# Designing a minibinder for a molybdopterin synthase sulfur carrier subunit

A phenylalanine sits in a loop of the molybdopterin synthase sulfur carrier subunit from an Alphaproteobacteria bacterium, offering its ring to a binding partner. Here that partner is a helical minibinder of 93 residues. All structures and binding outcomes below are computed, and none has been measured.

Target sequence: MSGSITLTVNLFGAFRGHENGKPLTLSLPHGATLVQARSALKAALNDHPLIDDSALADETQILPEDAVFERDTQLAILPPVCGG

Starting binder: SKKERKKLMKKLSIFQTAAVFIVYMAIEKAIKNGLIPLEKVDEYLKDPKEFLKLLKENGYLSEENFQEIEEELKGYEEEAVKVLKVLVEEMKQ

Predicted starting complex, target first:
Amino acid sequence: MSGSITLTVNLFGAFRGHENGKPLTLSLPHGATLVQARSALKAALNDHPLIDDSALADETQILPEDAVFERDTQLAILPPVCGG
Amino acid sequence: SKKERKKLMKKLSIFQTAAVFIVYMAIEKAIKNGLIPLEKVDEYLKDPKEFLKLLKENGYLSEENFQEIEEELKGYEEEAVKVLKVLVEEMKQ
Repeated sequence: MSGSITLTVNLFGAFRGHENGKPLTLSLPHGATLVQARSALKAALNDHPLIDDSALADETQILPEDAVFERDTQLAILPPVCGG
Repeated sequence: SKKERKKLMKKLSIFQTAAVFIVYMAIEKAIKNGLIPLEKVDEYLKDPKEFLKLLKENGYLSEENFQEIEEELKGYEEEAVKVLKVLVEEMKQ
């Protein structure tokens, strides 16, 4: 069995309506990309329309598009801000 | 610096960090749209409560985001401002 990692995704703003704002846990392959994580989030959040415009952040940065996840990680999904 | 920002952010929870990043994104949008000049952001951060209200009143933060940010950053306002100043300084480079 290939290794997997767990992403714990804390919900903010418009995303808090899902299960009263409880964090989501995603099981992904070791080395999963941000694209793969976003796809898993879409499935878990019933294709919430704001996911494609959202940002993901860890404890120190808003994650770049080329981010990869190699360890269990705590994340927050940040709703888009208006304007622009 | 990025190293300085990471050191400051270790004092914050994931929830507080998310709130700071939402404020930062609102500031970035306000600058792009001409509400505030980049070189004046440090002055606005001297009164962060009024700055958040300004961002909300001009549509850069929803009422829900504004209230969530105030709740999450209660008691950590000085730490949040320090992180925001470093993020804004990074934006200038």

The binder's second helix lies across that phenylalanine, F12, and target residues including N10, I62 and L78. Its first helix meets target T60, and its fifth reaches target G13 and R16. Each design makes substitutions in the parent sequence, meaning the best binder so far.

## 1. A18G

After the A18G substitution, does predicted binding go down?

Prediction: No, it stays about level. Binder A18, in helix 2, rests against target F12. Glycine lacks the methyl group and only grazes F12 and L78, so that small contact seems dispensable here. The parent sequence stays.

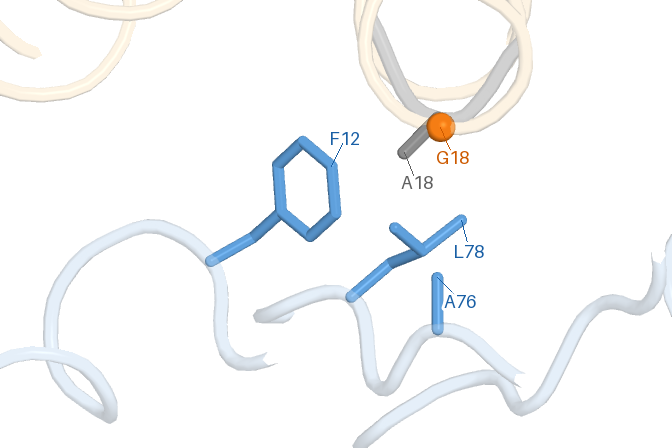
A18G beside target F12, A76 and L78, with the old side chain in gray, the new in orange and target residues in blue. Dashes in these pictures mark polar contacts in a single prediction; the text follows the consensus of the predictions, so the two can differ.

## 2. E68V

What does E68V do to predicted binding?

Prediction: It leaves binding about the same. Binder E68, in helix 5, touches target F12, hydrogen-bonds to the G13 backbone and forms a salt bridge with R16. Valine keeps only the F12 contact, while binder A19 also reaches that ring. The added nonpolar packing may offset the lost polar bonds. The substitution is not kept.

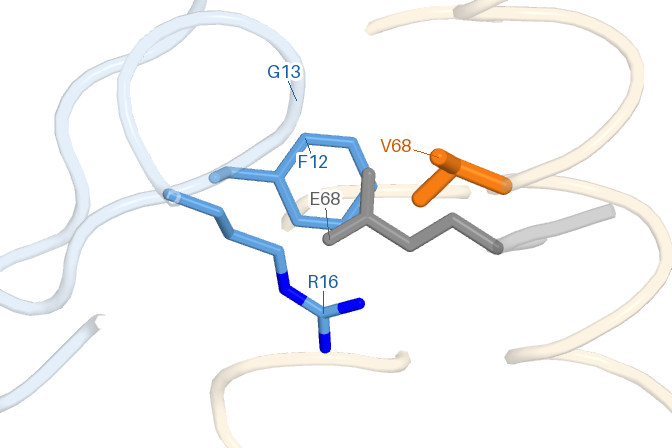
E68V with target F12, G13 and R16.

## 3. F15R

If we swap in F15R, is the binder expected to hold the target any differently?

Prediction: Yes, it holds on far better. Binder F15, in helix 2, leans on target N10. Arginine instead lies against F12 and hydrogen-bonds to the backbone of L11, a bond that a phenyl ring cannot make and a likely source of the gain. Binder E64 also meets target G13, while binder F21 loses target L78 and binder E72 loses its salt bridge to R16. F15R enters the parent sequence.

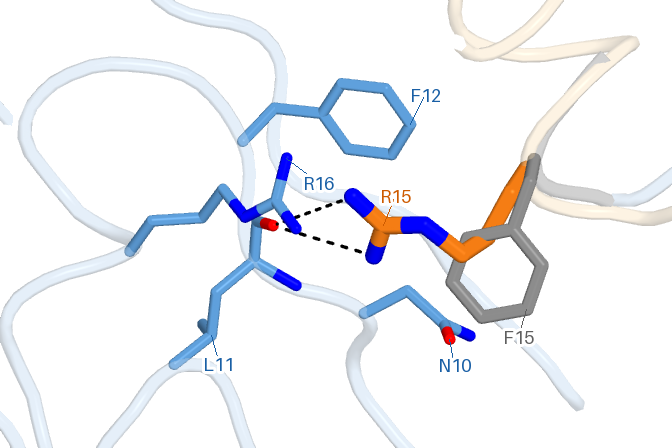
F15R with target N10, L11, F12 and R16.

## 4. I22M

How does I22M fare against the target compared with the parent sequence?

Prediction: It fares about equally. Binder I22, in helix 2, sits against target F12, L78 and P79, and methionine reaches the same residues. This greasy patch appears to accept either a branched or a flexible hydrophobic side chain. The parent keeps I22.

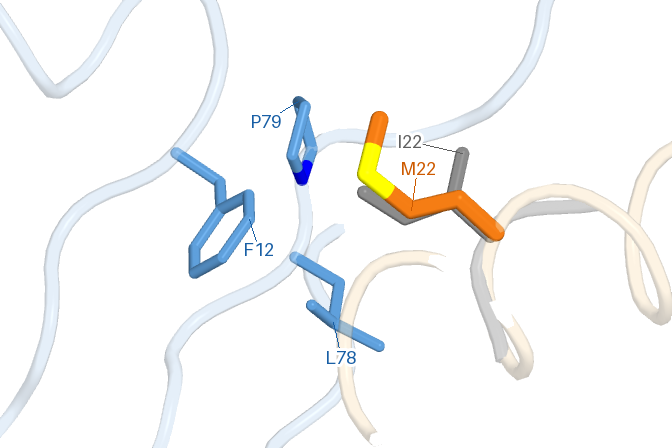
I22M with target F12, L78 and P79.

## 5. G59I

Does G59I lower predicted binding?

Prediction: No, binding stays roughly level. Binder G59, in a loop, only brushes C82 and G83 in the target's tail. Isoleucine extends that faint contact to G84 but finds nothing to settle against. It is not carried forward.

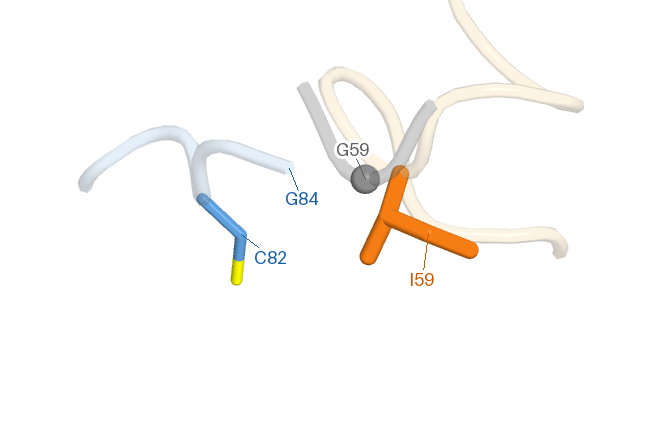
G59I near target C82 and G84.

## 6. A18L/F21Q

What effect does A18L/F21Q have on predicted binding?

Prediction: It greatly impairs binding. In the parent's helix 2, A18 touches target F12, and F21 covers target A57, T60, Q61 and I62. The variant has no reliable modelled placement, so its contacts cannot be read. Leucine may crowd F12, or polar glutamine may be a poor replacement for the ring, and this pair cannot separate the two. Neither is kept.

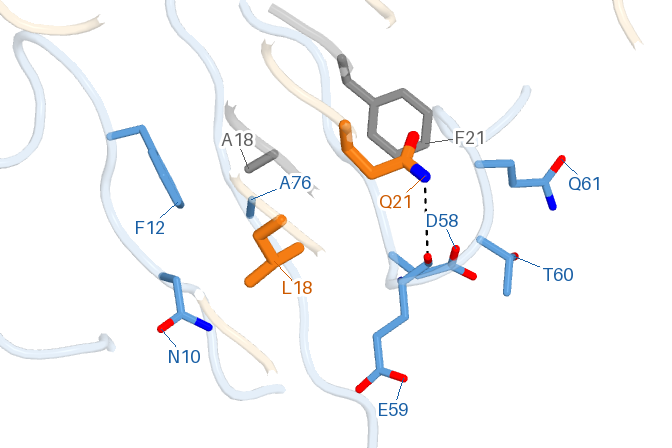
A18L/F21Q with target N10, F12, D58, E59, T60, Q61 and A76.

## 7. E68D

With E68D swapped in, does the modelled hold on the target change?

Prediction: Not really. The shorter aspartate keeps the hydrogen bond to target G13 and the salt bridge to R16, though it loses F12. Binder E71 also pairs with R16. Either acid seems able to serve this charged edge, and the parent retains E68.

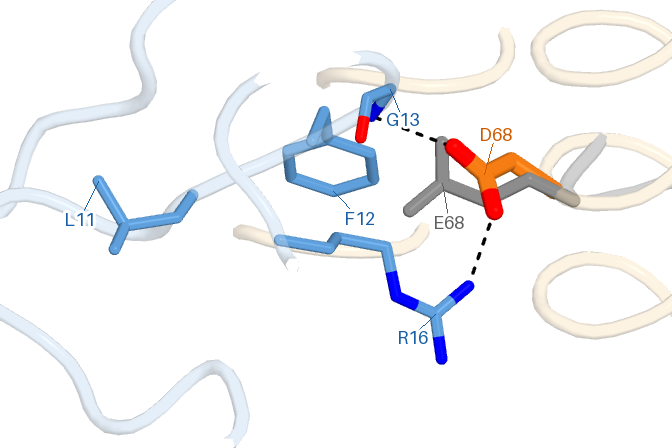
E68D with target L11, F12, G13 and R16.

## 8. A18G

How does A18G fare against a parent sequence that now carries R15?

Prediction: It fares far better. Binder position 18 again gives up its packing on target F12, and glycine only skims F12, A76 and L78. Binder I14 gains a contact with target N10.

The contacts alone do not explain so large a gain. Perhaps removing the methyl lets the helix settle more closely once R15 is attached to the target backbone. Comparison with design 1 shows that a substitution's predicted value can depend on its neighbours. A18G joins the parent sequence.

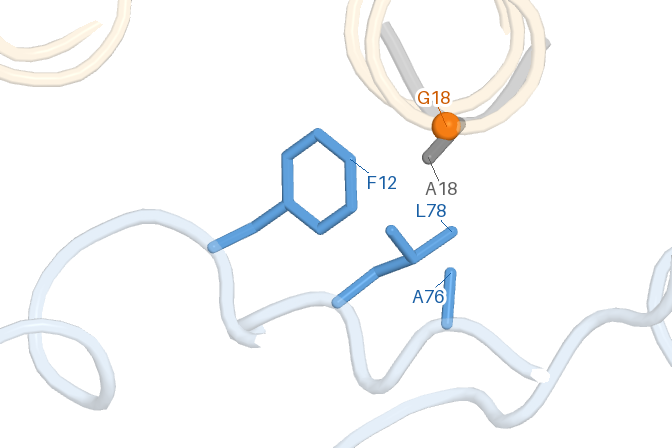
A18G with target F12, A76 and L78.

## 9. R15K

After R15K, does predicted binding go down?

Prediction: Yes, it falls sharply. Binder R15 lies against target N10 and F12 and bonds to the L11 backbone, despite the nearby positive charge of target R16. Lysine loses that bond and scarcely reaches N10 or F12. New contacts from binder I14 to target D58 and A76, and from binder E68 to R16, do not compensate. Both side chains are positive, so arginine's reach and flat, hydrogen-bonding tip probably matter more than its charge. R15 stays.

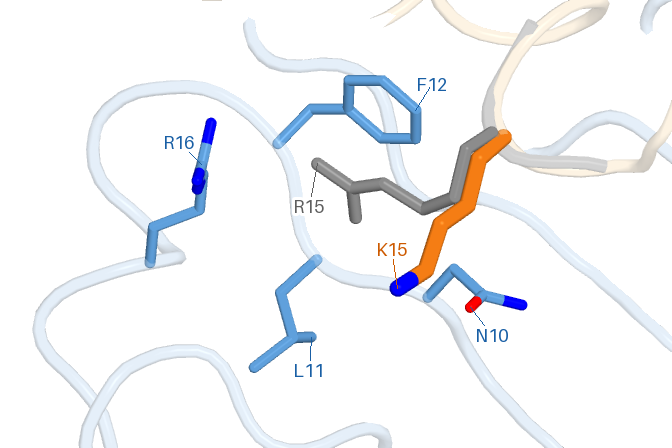
R15K with target N10, L11, F12 and R16.

## 10. E64H

What does E64H do to predicted binding?

Prediction: It leaves binding essentially unchanged. Binder E64, in helix 5, rests on target G13. Histidine keeps that contact and adds a hydrogen bond to the G13 backbone, which may gain little where water can do the same job. The parent sequence stands.

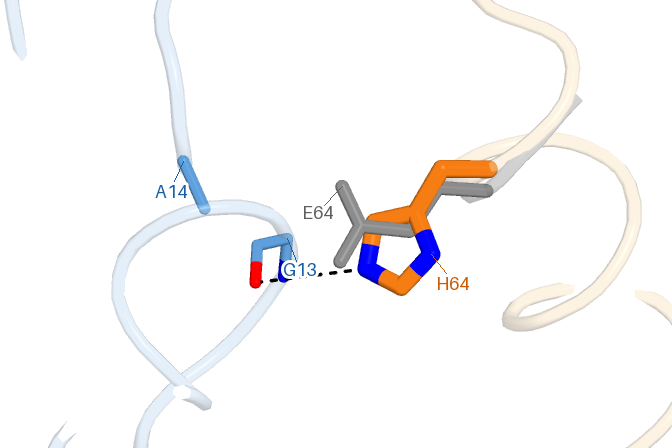
E64H with target G13 and A14.

## 11. E68F

If we swap in E68F, is the binder expected to hold on any differently?

Prediction: Yes, it loses much of its hold. Phenylalanine touches target F12 and R16 but cannot make glutamate's G13 hydrogen bond or R16 salt bridge. Binder R15 also loses target N10 and its bond to L11. Valine gave up the same polar bonds harmlessly in the earlier F15 binder, so the trouble may be a bulky ring disturbing R15. E68 is retained.

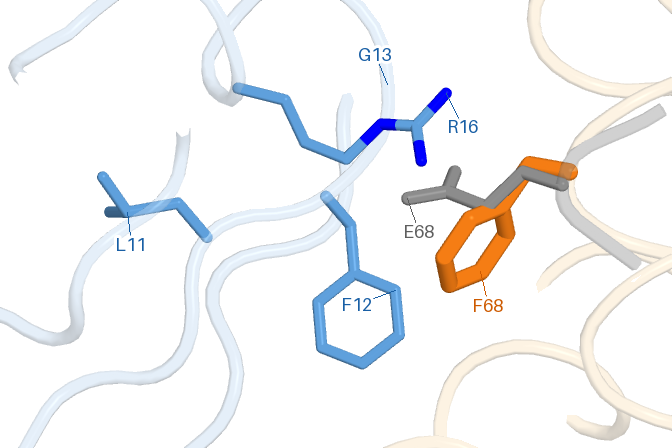
E68F with target L11, F12, G13 and R16.

## 12. F21L/I22M

How does F21L/I22M compare with the parent sequence?

Prediction: It fares about equally. Leucine at binder position 21 keeps target I62 and L78 but gives up A57, T60 and Q61. Methionine at 22 adds target P79 and V81 to F12 and L78.

Along the target's tail, binder K29 meets C82, L61 meets V81, and S62 forms a backbone-to-backbone hydrogen bond with V81. Meanwhile binder R15 loses target N10, and binder Y60 loses target G83. Gains and losses may cancel, and the pair is not kept.

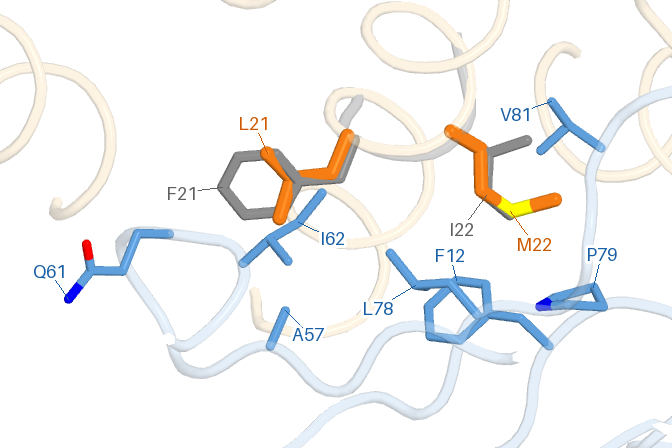
F21L/I22M with target F12, A57, Q61, I62, L78, P79 and V81.

## 13. I22M/N65I

Does predicted binding drop with I22M/N65I?

Prediction: No, it goes up. Binder M22 keeps target F12 and L78 and adds V81. In helix 5, N65 hardly reaches target G13 and P79, whereas isoleucine packs against V81. The surrounding gains and losses of design 12 recur, including the S62 backbone bond, but this time F21 remains.

Enclosing V81 in hydrophobic side chains plausibly helps, although neither substitution is tested alone in this parent, so neither can take the credit. Both enter the parent sequence.

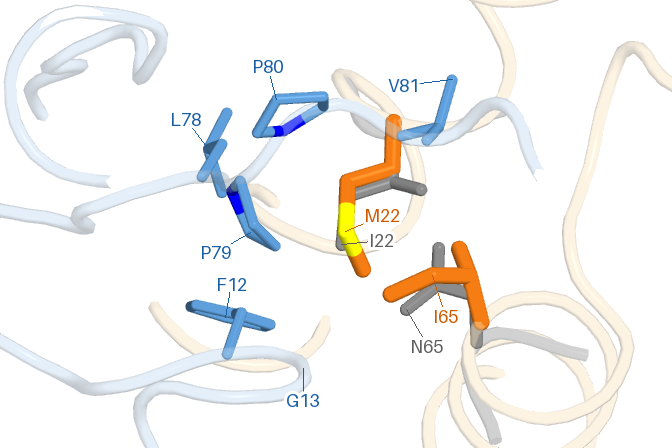
I22M/N65I with target F12, G13, L78, P79, P80 and V81.

## 14. F21Y/E68K

What does F21Y/E68K do to predicted binding?

Prediction: It severely impairs binding, and the variant cannot be placed on the target with confidence. Tyrosine adds a hydroxyl to the ring that covers target A57, T60, Q61 and I62. Lysine puts a positive charge where glutamate paired with target R16. A poorly accommodated hydroxyl, charge repulsion or both could be responsible. The parent is unchanged.

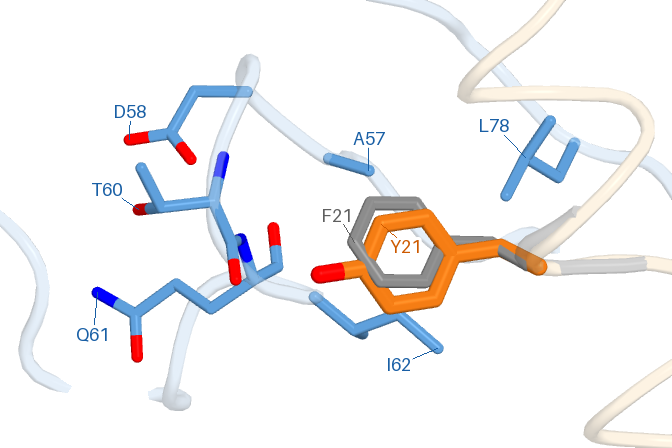
F21Y with target A57, D58, T60, Q61, I62 and L78.

## 15. K29F/E64H

With K29F/E64H swapped in, does the modelled hold change?

Prediction: No, it is much as before. Binder K29, in helix 2, touches target C82, and phenylalanine adds V81. H64 rests on target G13 just as glutamate does. These positions at the rim of the interface appear tolerant, and neither substitution is kept.

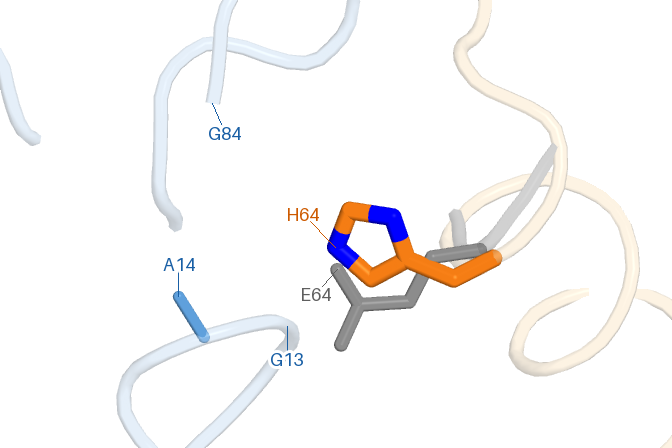
E64H with target G13, A14 and G84.

## 16. E71Q

How does E71Q fare compared with the parent sequence?

Prediction: It fares about the same. Binder E71, in helix 5, only grazes target R16, and neutral glutamine makes no lasting target contact. Binder E68 stops packing against R16 but keeps its salt bridge, so a second acid seems unnecessary. The parent sequence stays.

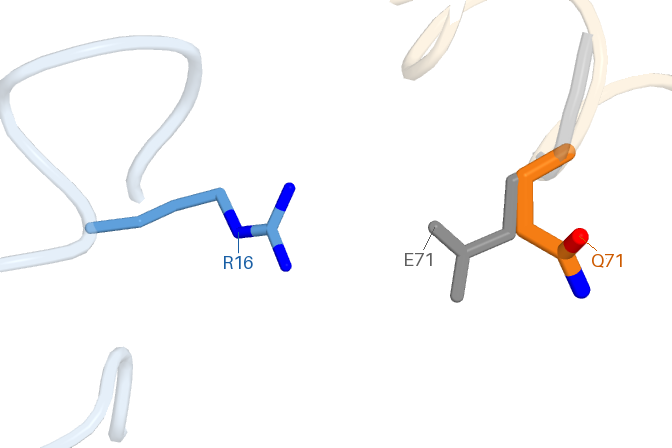
E71Q near target R16.

## What this target wants from a binder

The best binder is design 13, which carries F15R, A18G, I22M and N65I. It is predicted to bind far better than the starting binder, with a confidently modelled interface.

Final binder: SKKERKKLMKKLSIRQTGAVFMVYMAIEKAIKNGLIPLEKVDEYLKDPKEFLKLLKENGYLSEEIFQEIEEELKGYEEEAVKVLKVLVEEMKQ

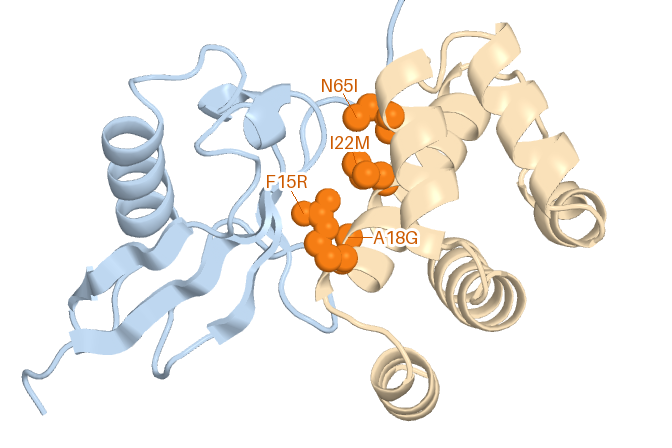
The final complex, with the target in pale blue, the binder in pale orange and side chains that differ from the start as orange spheres.

Around target F12, the predictions favor arginine at binder position 15, bonded to the L11 backbone, together with glycine at 18. They favor hydrophobic side chains at 21, 22 and 65: F21 covers target A57 and T60 to I62, M22 spans F12, L78 and V81, and I65 meets V81. Binder I14, M25 and L61, the S62 backbone bond and the helix 1 contacts with target T60 also support the modelled interface, though no substitution tests them.

At binder position 68, an acid suits target G13 and R16, although valine is tolerated in the starting binder. Positions 29, 59, 64 and 71 show little preference among the residues tried.

The predictions argue against lysine at 15 and phenylalanine at 68. They also disfavor A18L/F21Q and F21Y/E68K as pairs, which suggests caution with bulk at 18, polar groups at 21 and positive charge at 68.